# Single replacements in a nanobody modelled against a ribonuclease P protein

The target was the protein component of ribonuclease P from an unclassified Candidatus Latescibacteria, or possibly one domain of it.

Target sequence: MKGTLRSQRDIRRVLSEGNRKRGKTLDIRYRRAEQVRMAILVGRKHGNAVRRNRIKRRLREVWRKKRPYLSGTWEVLILPQRTARNGSVSQWDEELSDLLKSAGLMERNMVLRSP

Starting nanobody sequence: QVQLQESGGGLVQPGGSLRLSCAASGTTINFNGMGWYRQAPGKERELVASIVTEKRYLYAESVEGRFTISRDNVKNTLYLQMNSLKPEDTAMYYCRDRNRDSWGQGTQVTVSS

The site comprised strand residues Arg32 and Met110 to Arg113, helix residues Pro68 and Tyr69, and neighbouring loops. All structures and binding effects came from computation, not experiment. Numbering ran sequentially along each chain rather than following an antibody scheme. Each round was compared with the parent sequence, the best design up to that point.

## Round 1: leucine 58 to isoleucine

Binder Leu58, in the second complementarity-determining region (CDR2), was replaced with isoleucine. Its contacts were unknown because the starting design could not be placed reliably on the target. The prediction read as a probable loss in affinity. The variant's position was also uncertain, leaving the loss unexplained.

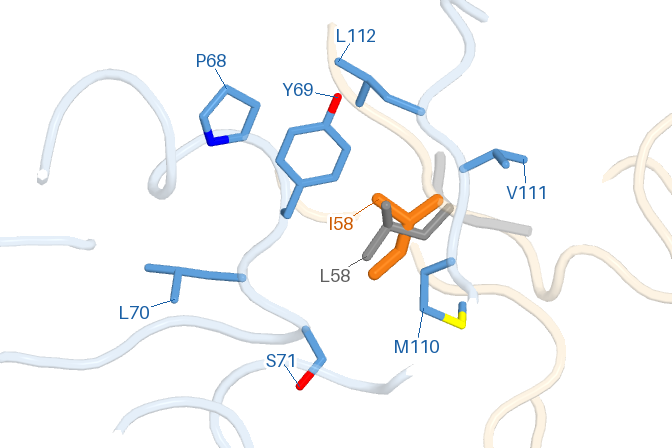
Leucine 58 to isoleucine is shown with target Pro68 to Ser71 and Met110 to Leu112, with the old side chain gray, the new one orange and target residues blue. Dashes in these pictures mark polar contacts in a single prediction; the description keeps to bonds found in a majority of the models.

## Round 2: leucine 58 to valine

The same leucine, still without assignable contacts, was replaced with the shorter valine. Predicted affinity diminished relative to the parent sequence. Valine, like isoleucine, branches next to the backbone, but no dependable pose emerged to show whether that mattered.

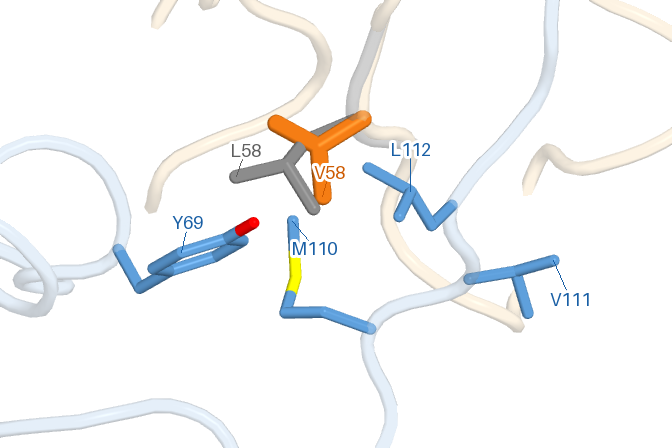
Leucine 58 to valine is shown with target Tyr69 and Met110 to Leu112, the old binder overlaid on the new pose.

## Round 3: leucine 58 to arginine

Leu58, its partners still undefined, was replaced with the long, positively charged arginine. Owing to this replacement, the modelled complex weakened. The binding mode remained unresolved, so no contact could account for the result, and leucine stayed.

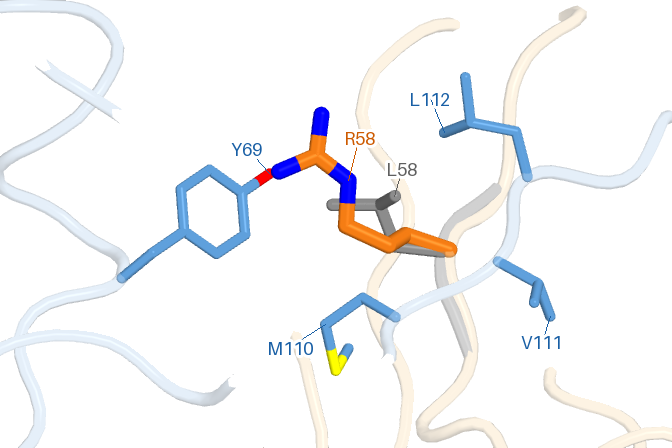
Leucine 58 to arginine is shown with target Tyr69 and Met110 to Leu112, the old binder overlaid on the new pose.

## Round 4: glycine 33 to glutamine

Binder Gly33, in CDR1 of the still unplaced starting design, was replaced with glutamine. The prediction pointed to a gain in affinity, and Gln33 was carried forward. The nanobody now adopted a credible pose, although Gln33 only grazed target Val36. So slight a contact hardly explained the gain; replacing flexible glycine may instead have steadied the binder's local conformation.

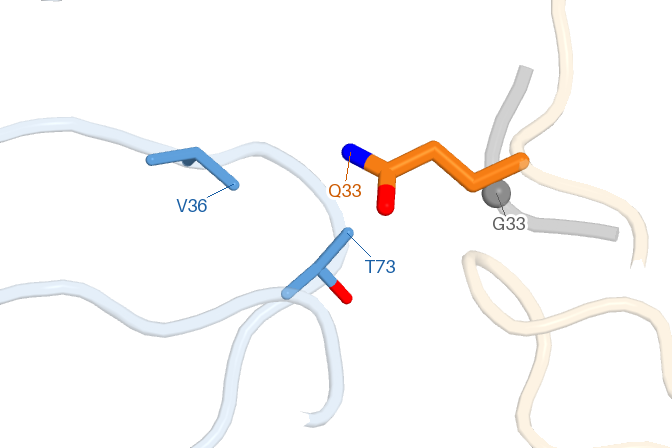
Glycine 33 to glutamine is shown with target Val36 and Thr73, the old binder overlaid on the new pose.

## Round 5: lysine 55 to tryptophan

Binder Lys55, in CDR2, brushed target Arg113, Ser114 and Pro115 and was replaced with tryptophan. Computed affinity remained near that of the parent sequence, which was kept. Tryptophan made the same faint contacts, suggesting that this position was too peripheral for a large ring to find useful surface.

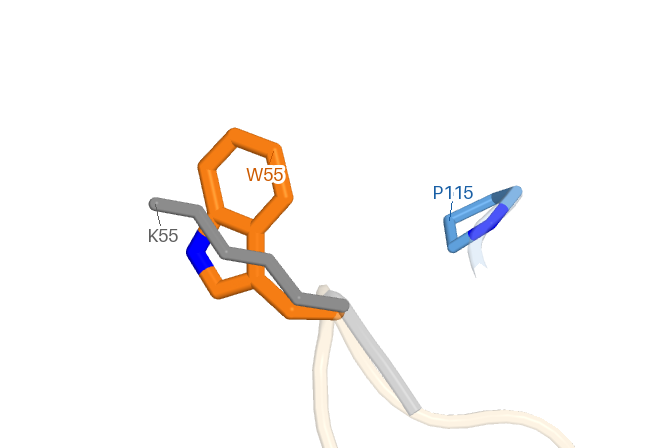
Lysine 55 to tryptophan is shown with target Pro115.

## Round 6: leucine 58 to alanine

In the parent sequence, binder Leu58 nestled against target Tyr69, Met110 and Leu112. It was replaced with alanine. With this change, the modelled complex weakened greatly, and the nanobody could no longer be positioned with confidence. A methyl group was probably too small to cover this hydrophobic patch.

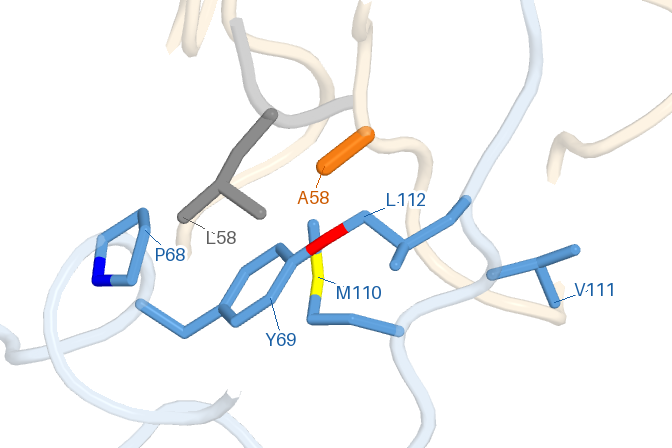
Leucine 58 to alanine is shown with target Pro68, Tyr69 and Met110 to Leu112.

## Round 7: leucine 58 to phenylalanine

Leu58, resting on the same patch, was replaced with phenylalanine. The prediction indicated a large loss in affinity, and no reliable pose remained. Since smaller, differently branched and aromatic hydrophobic residues had all fared worse, the patch appeared to select for leucine's shape as well as its nonpolar character.

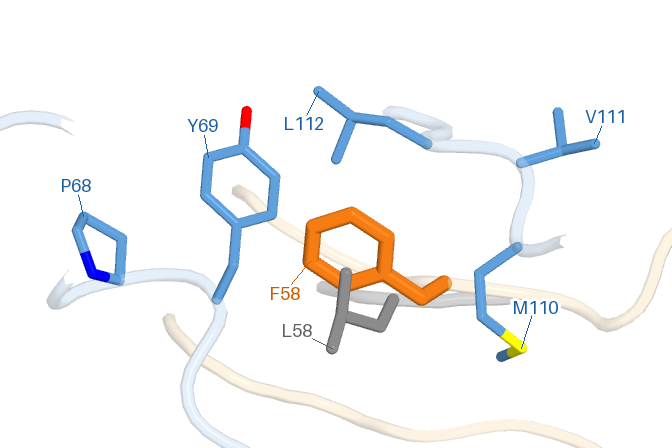
Leucine 58 to phenylalanine is shown with target Pro68, Tyr69 and Met110 to Leu112.

## Round 8: tyrosine 57 to serine

Binder Tyr57, in CDR2, was hydrogen-bonded backbone to backbone with target Arg113 and leaned on Pro115. It was replaced with serine. Predicted affinity was essentially retained, and the parent sequence stood. Serine kept the backbone bond but lost the proline contact, while binder Arg56 settled against target Leu112. The main chain thus seemed to matter more here than the ring.

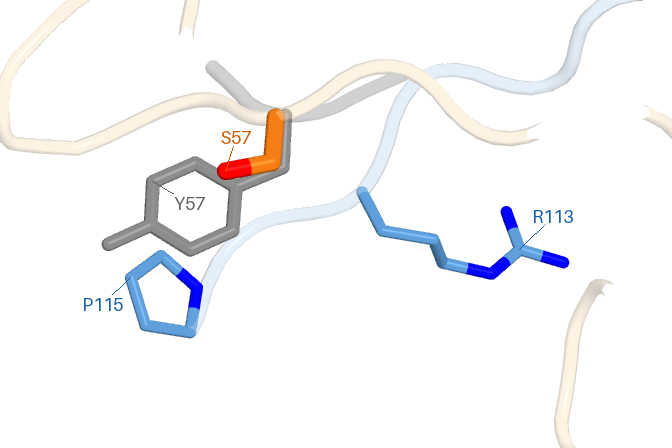
Tyrosine 57 to serine is shown with target Arg113 and Pro115.

## Round 9: arginine 98 to phenylalanine

Binder Arg98, in CDR3, hydrogen-bonded to the backbone of target Leu70 and Ser71, formed a salt bridge with Glu107, and bonded through its own backbone to Thr73. It was replaced with phenylalanine. As a result, the modelled complex weakened.

Phe98 only skimmed target Arg32 and Ser71. Binder Arg96 lost its bond to the Ser71 backbone, and binder Asn99 left Thr73. Although binder Arg56 gained contact with Leu112, this apparently did not offset the lost polar network.

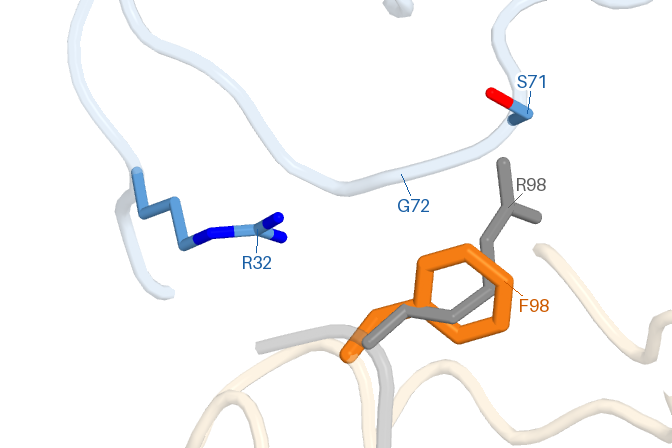
Arginine 98 to phenylalanine is shown with target Arg32, Ser71 and Gly72, the old binder overlaid on the new pose.

## Round 10: arginine 98 to leucine

Arg98, with its links to target Leu70, Ser71, Thr73 and Glu107, was replaced with leucine. The prediction suggested no real difference in affinity, and arginine was kept.

The original links disappeared, as did those of binder Arg96 with Ser71 and binder Asn99 with Thr73. However, Leu98 lay against target Arg32 and bonded to it through the binder backbone. Binder Gln33 also pressed against Thr73, hydrogen-bonding to its side chain and backbone. This alternative arrangement probably compensated for the losses.

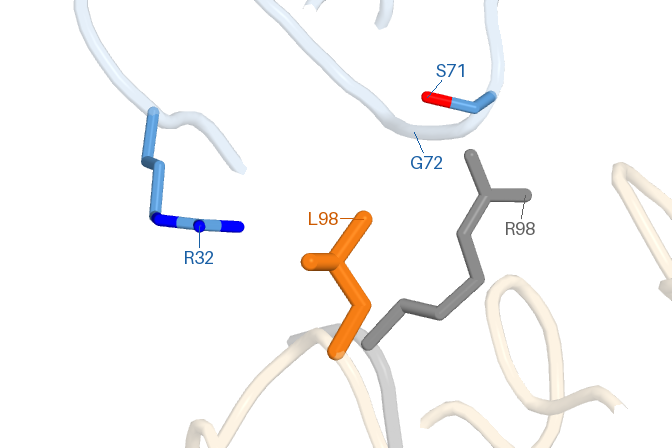
Arginine 98 to leucine is shown with target Arg32, Ser71 and Gly72, the old binder overlaid on the new pose.

## Round 11: arginine 98 to histidine

Arg98, which bridged the target's Leu70 to Thr73 loop and Glu107, was replaced with histidine. Computed affinity fell far below that of the parent sequence, and the pose became uncertain. Shorter and mostly uncharged, histidine presumably reproduced neither arginine's network nor the alternative seen with leucine.

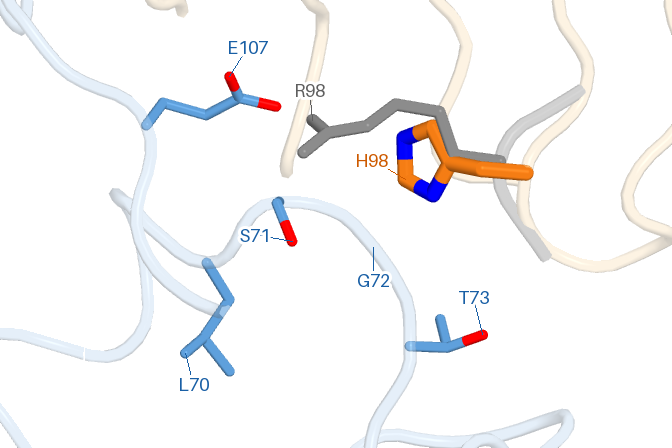
Arginine 98 to histidine is shown with target Leu70 to Thr73 and Glu107, the variant overlaid on the earlier design's pose.

## Round 12: lysine 55 to arginine

Binder Lys55, lightly touching target Arg113 to Pro115, was replaced with arginine. After this replacement, the modelled complex held about as before, and lysine stayed. Arginine made the same marginal contacts, again suggesting that this side chain contributed little.

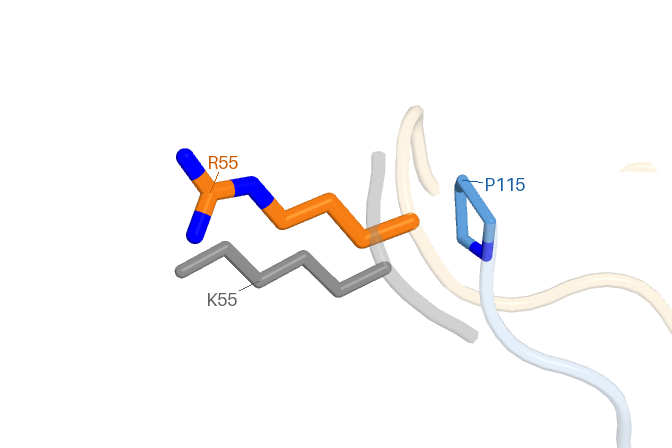
Lysine 55 to arginine is shown with target Pro115.

## Round 13: arginine 98 to threonine

Binder Arg98, the partner of target Leu70, Ser71, Thr73 and Glu107, was replaced with threonine. The prediction read as a loss in affinity, with no trustworthy pose. Threonine was probably too short either to span the polar site or to pack as leucine had.

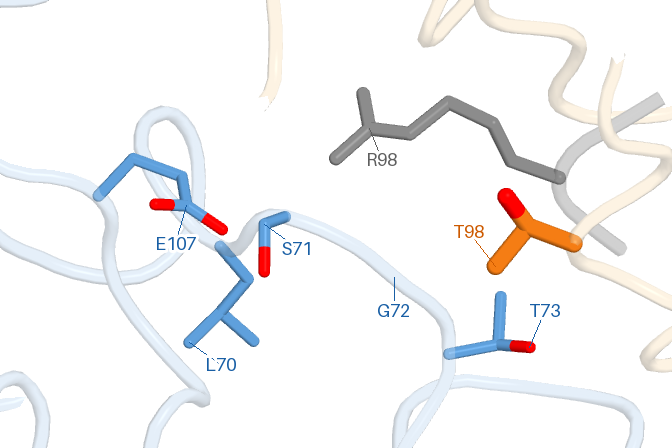
Arginine 98 to threonine is shown with target Leu70 to Thr73 and Glu107.

## Round 14: arginine 56 to glutamine

Binder Arg56, in CDR2, made only glancing contact with target Pro68, Leu112, Arg113 and Pro115. It was replaced with glutamine. Predicted affinity improved greatly over the parent sequence, and Gln56 was carried forward.

Gln56 sat against Pro68. Elsewhere, binder Glu61 gained contact with target Met110, and binder Asn99 hydrogen-bonded to the backbone of target Glu34. A shorter, neutral side chain may have relieved repulsion near target Arg113 and let the nanobody seat more closely.

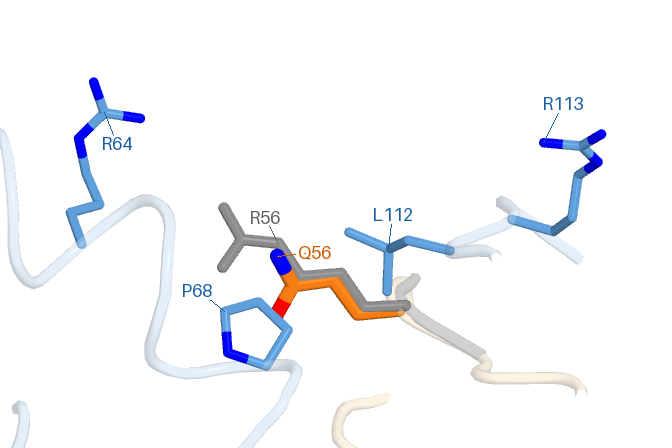
Arginine 56 to glutamine is shown with target Arg64, Pro68, Leu112 and Arg113.

## Round 15: leucine 58 to phenylalanine alongside Gln56

In the new parent sequence, binder Leu58 still lay against target Tyr69, Met110 and Leu112, and was replaced with phenylalanine. Owing to this change, the modelled complex weakened sharply and its pose became unreliable. As in round 7, the rigid ring seemed a poor match for the patch.

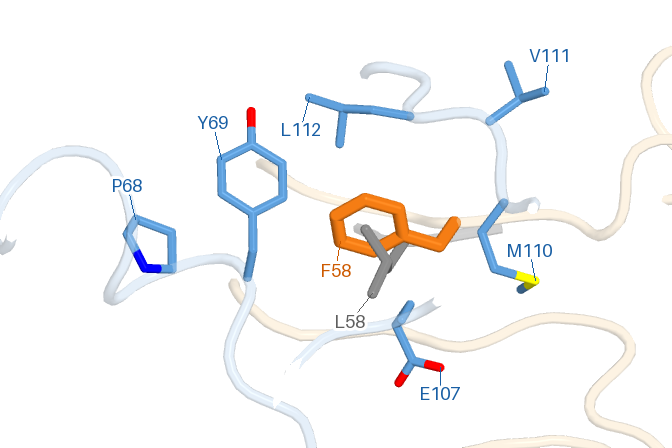
Leucine 58 to phenylalanine is shown with target Pro68, Tyr69, Glu107 and Met110 to Leu112.

## Round 16: tyrosine 59 to glutamate

Binder Tyr59, in CDR2, paired backbone to backbone with target Val111 and rested against Arg113. It was replaced with glutamate. The prediction pointed to a large loss in affinity, and tyrosine was kept.

Glu59 preserved both contacts and added a salt bridge to Arg113, against which binder Tyr57 now also lay. However, binder Glu64 lost its own bridge to Arg113 and its contact with Val111, while binder Gln56 left Pro68. The new carboxylate apparently displaced an existing partner and disturbed the surrounding fit.

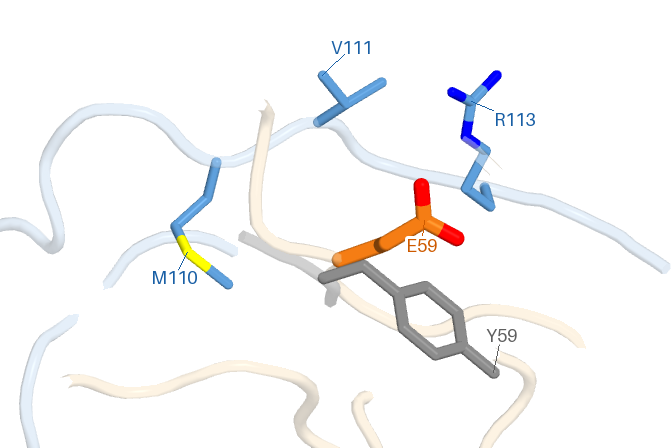
Tyrosine 59 to glutamate is shown with target Met110, Val111 and Arg113.

## The resulting design

The best design arose in round 14 and combined glycine 33 to glutamine with arginine 56 to glutamine. It was predicted to bind far better than the starting nanobody, with moderate confidence in the modelled interface.

Final sequence: QVQLQESGGGLVQPGGSLRLSCAASGTTINFNQMGWYRQAPGKERELVASIVTEKQYLYAESVEGRFTISRDNVKNTLYLQMNSLKPEDTAMYYCRDRNRDSWGQGTQVTVSS

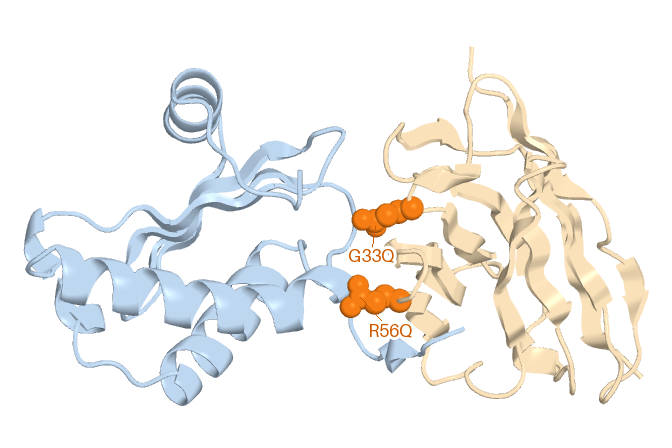
The whole final complex is shown with the target pale blue, the binder pale orange and the side chains that differed from the start as orange spheres.

## What the predictions favored

The predictions favored a binder running alongside the target's Asn109 to Arg113 segment, with binder Tyr57, Tyr59 and Glu61 bonded backbone to backbone with Arg113, Val111 and Asn109, respectively. Leucine suited position 58, against target Tyr69, Met110 and Leu112, better than every alternative tried. Binder Leu47 and Ala60 added packing on Met110, while Val52 and a neutral Gln56 covered Pro68. Target Arg113 was best served by Tyr59 for packing and Glu64 for charge.

In CDR3, Arg98 engaged target Glu107 and the Leu70 and Ser71 backbone, and only leucine matched it, through different contacts. Binder Asn99 and Arg100 engaged target Glu34 by a hydrogen bond and a salt bridge, respectively. Glutamine was preferred to glycine at position 33, probably for indirect reasons, whereas positions 55 and 57 tolerated the replacements tried.

The predictions argued against altering Leu58, keeping arginine at 56, adding a competing carboxylate at 59, or placing phenylalanine, histidine or threonine at 98.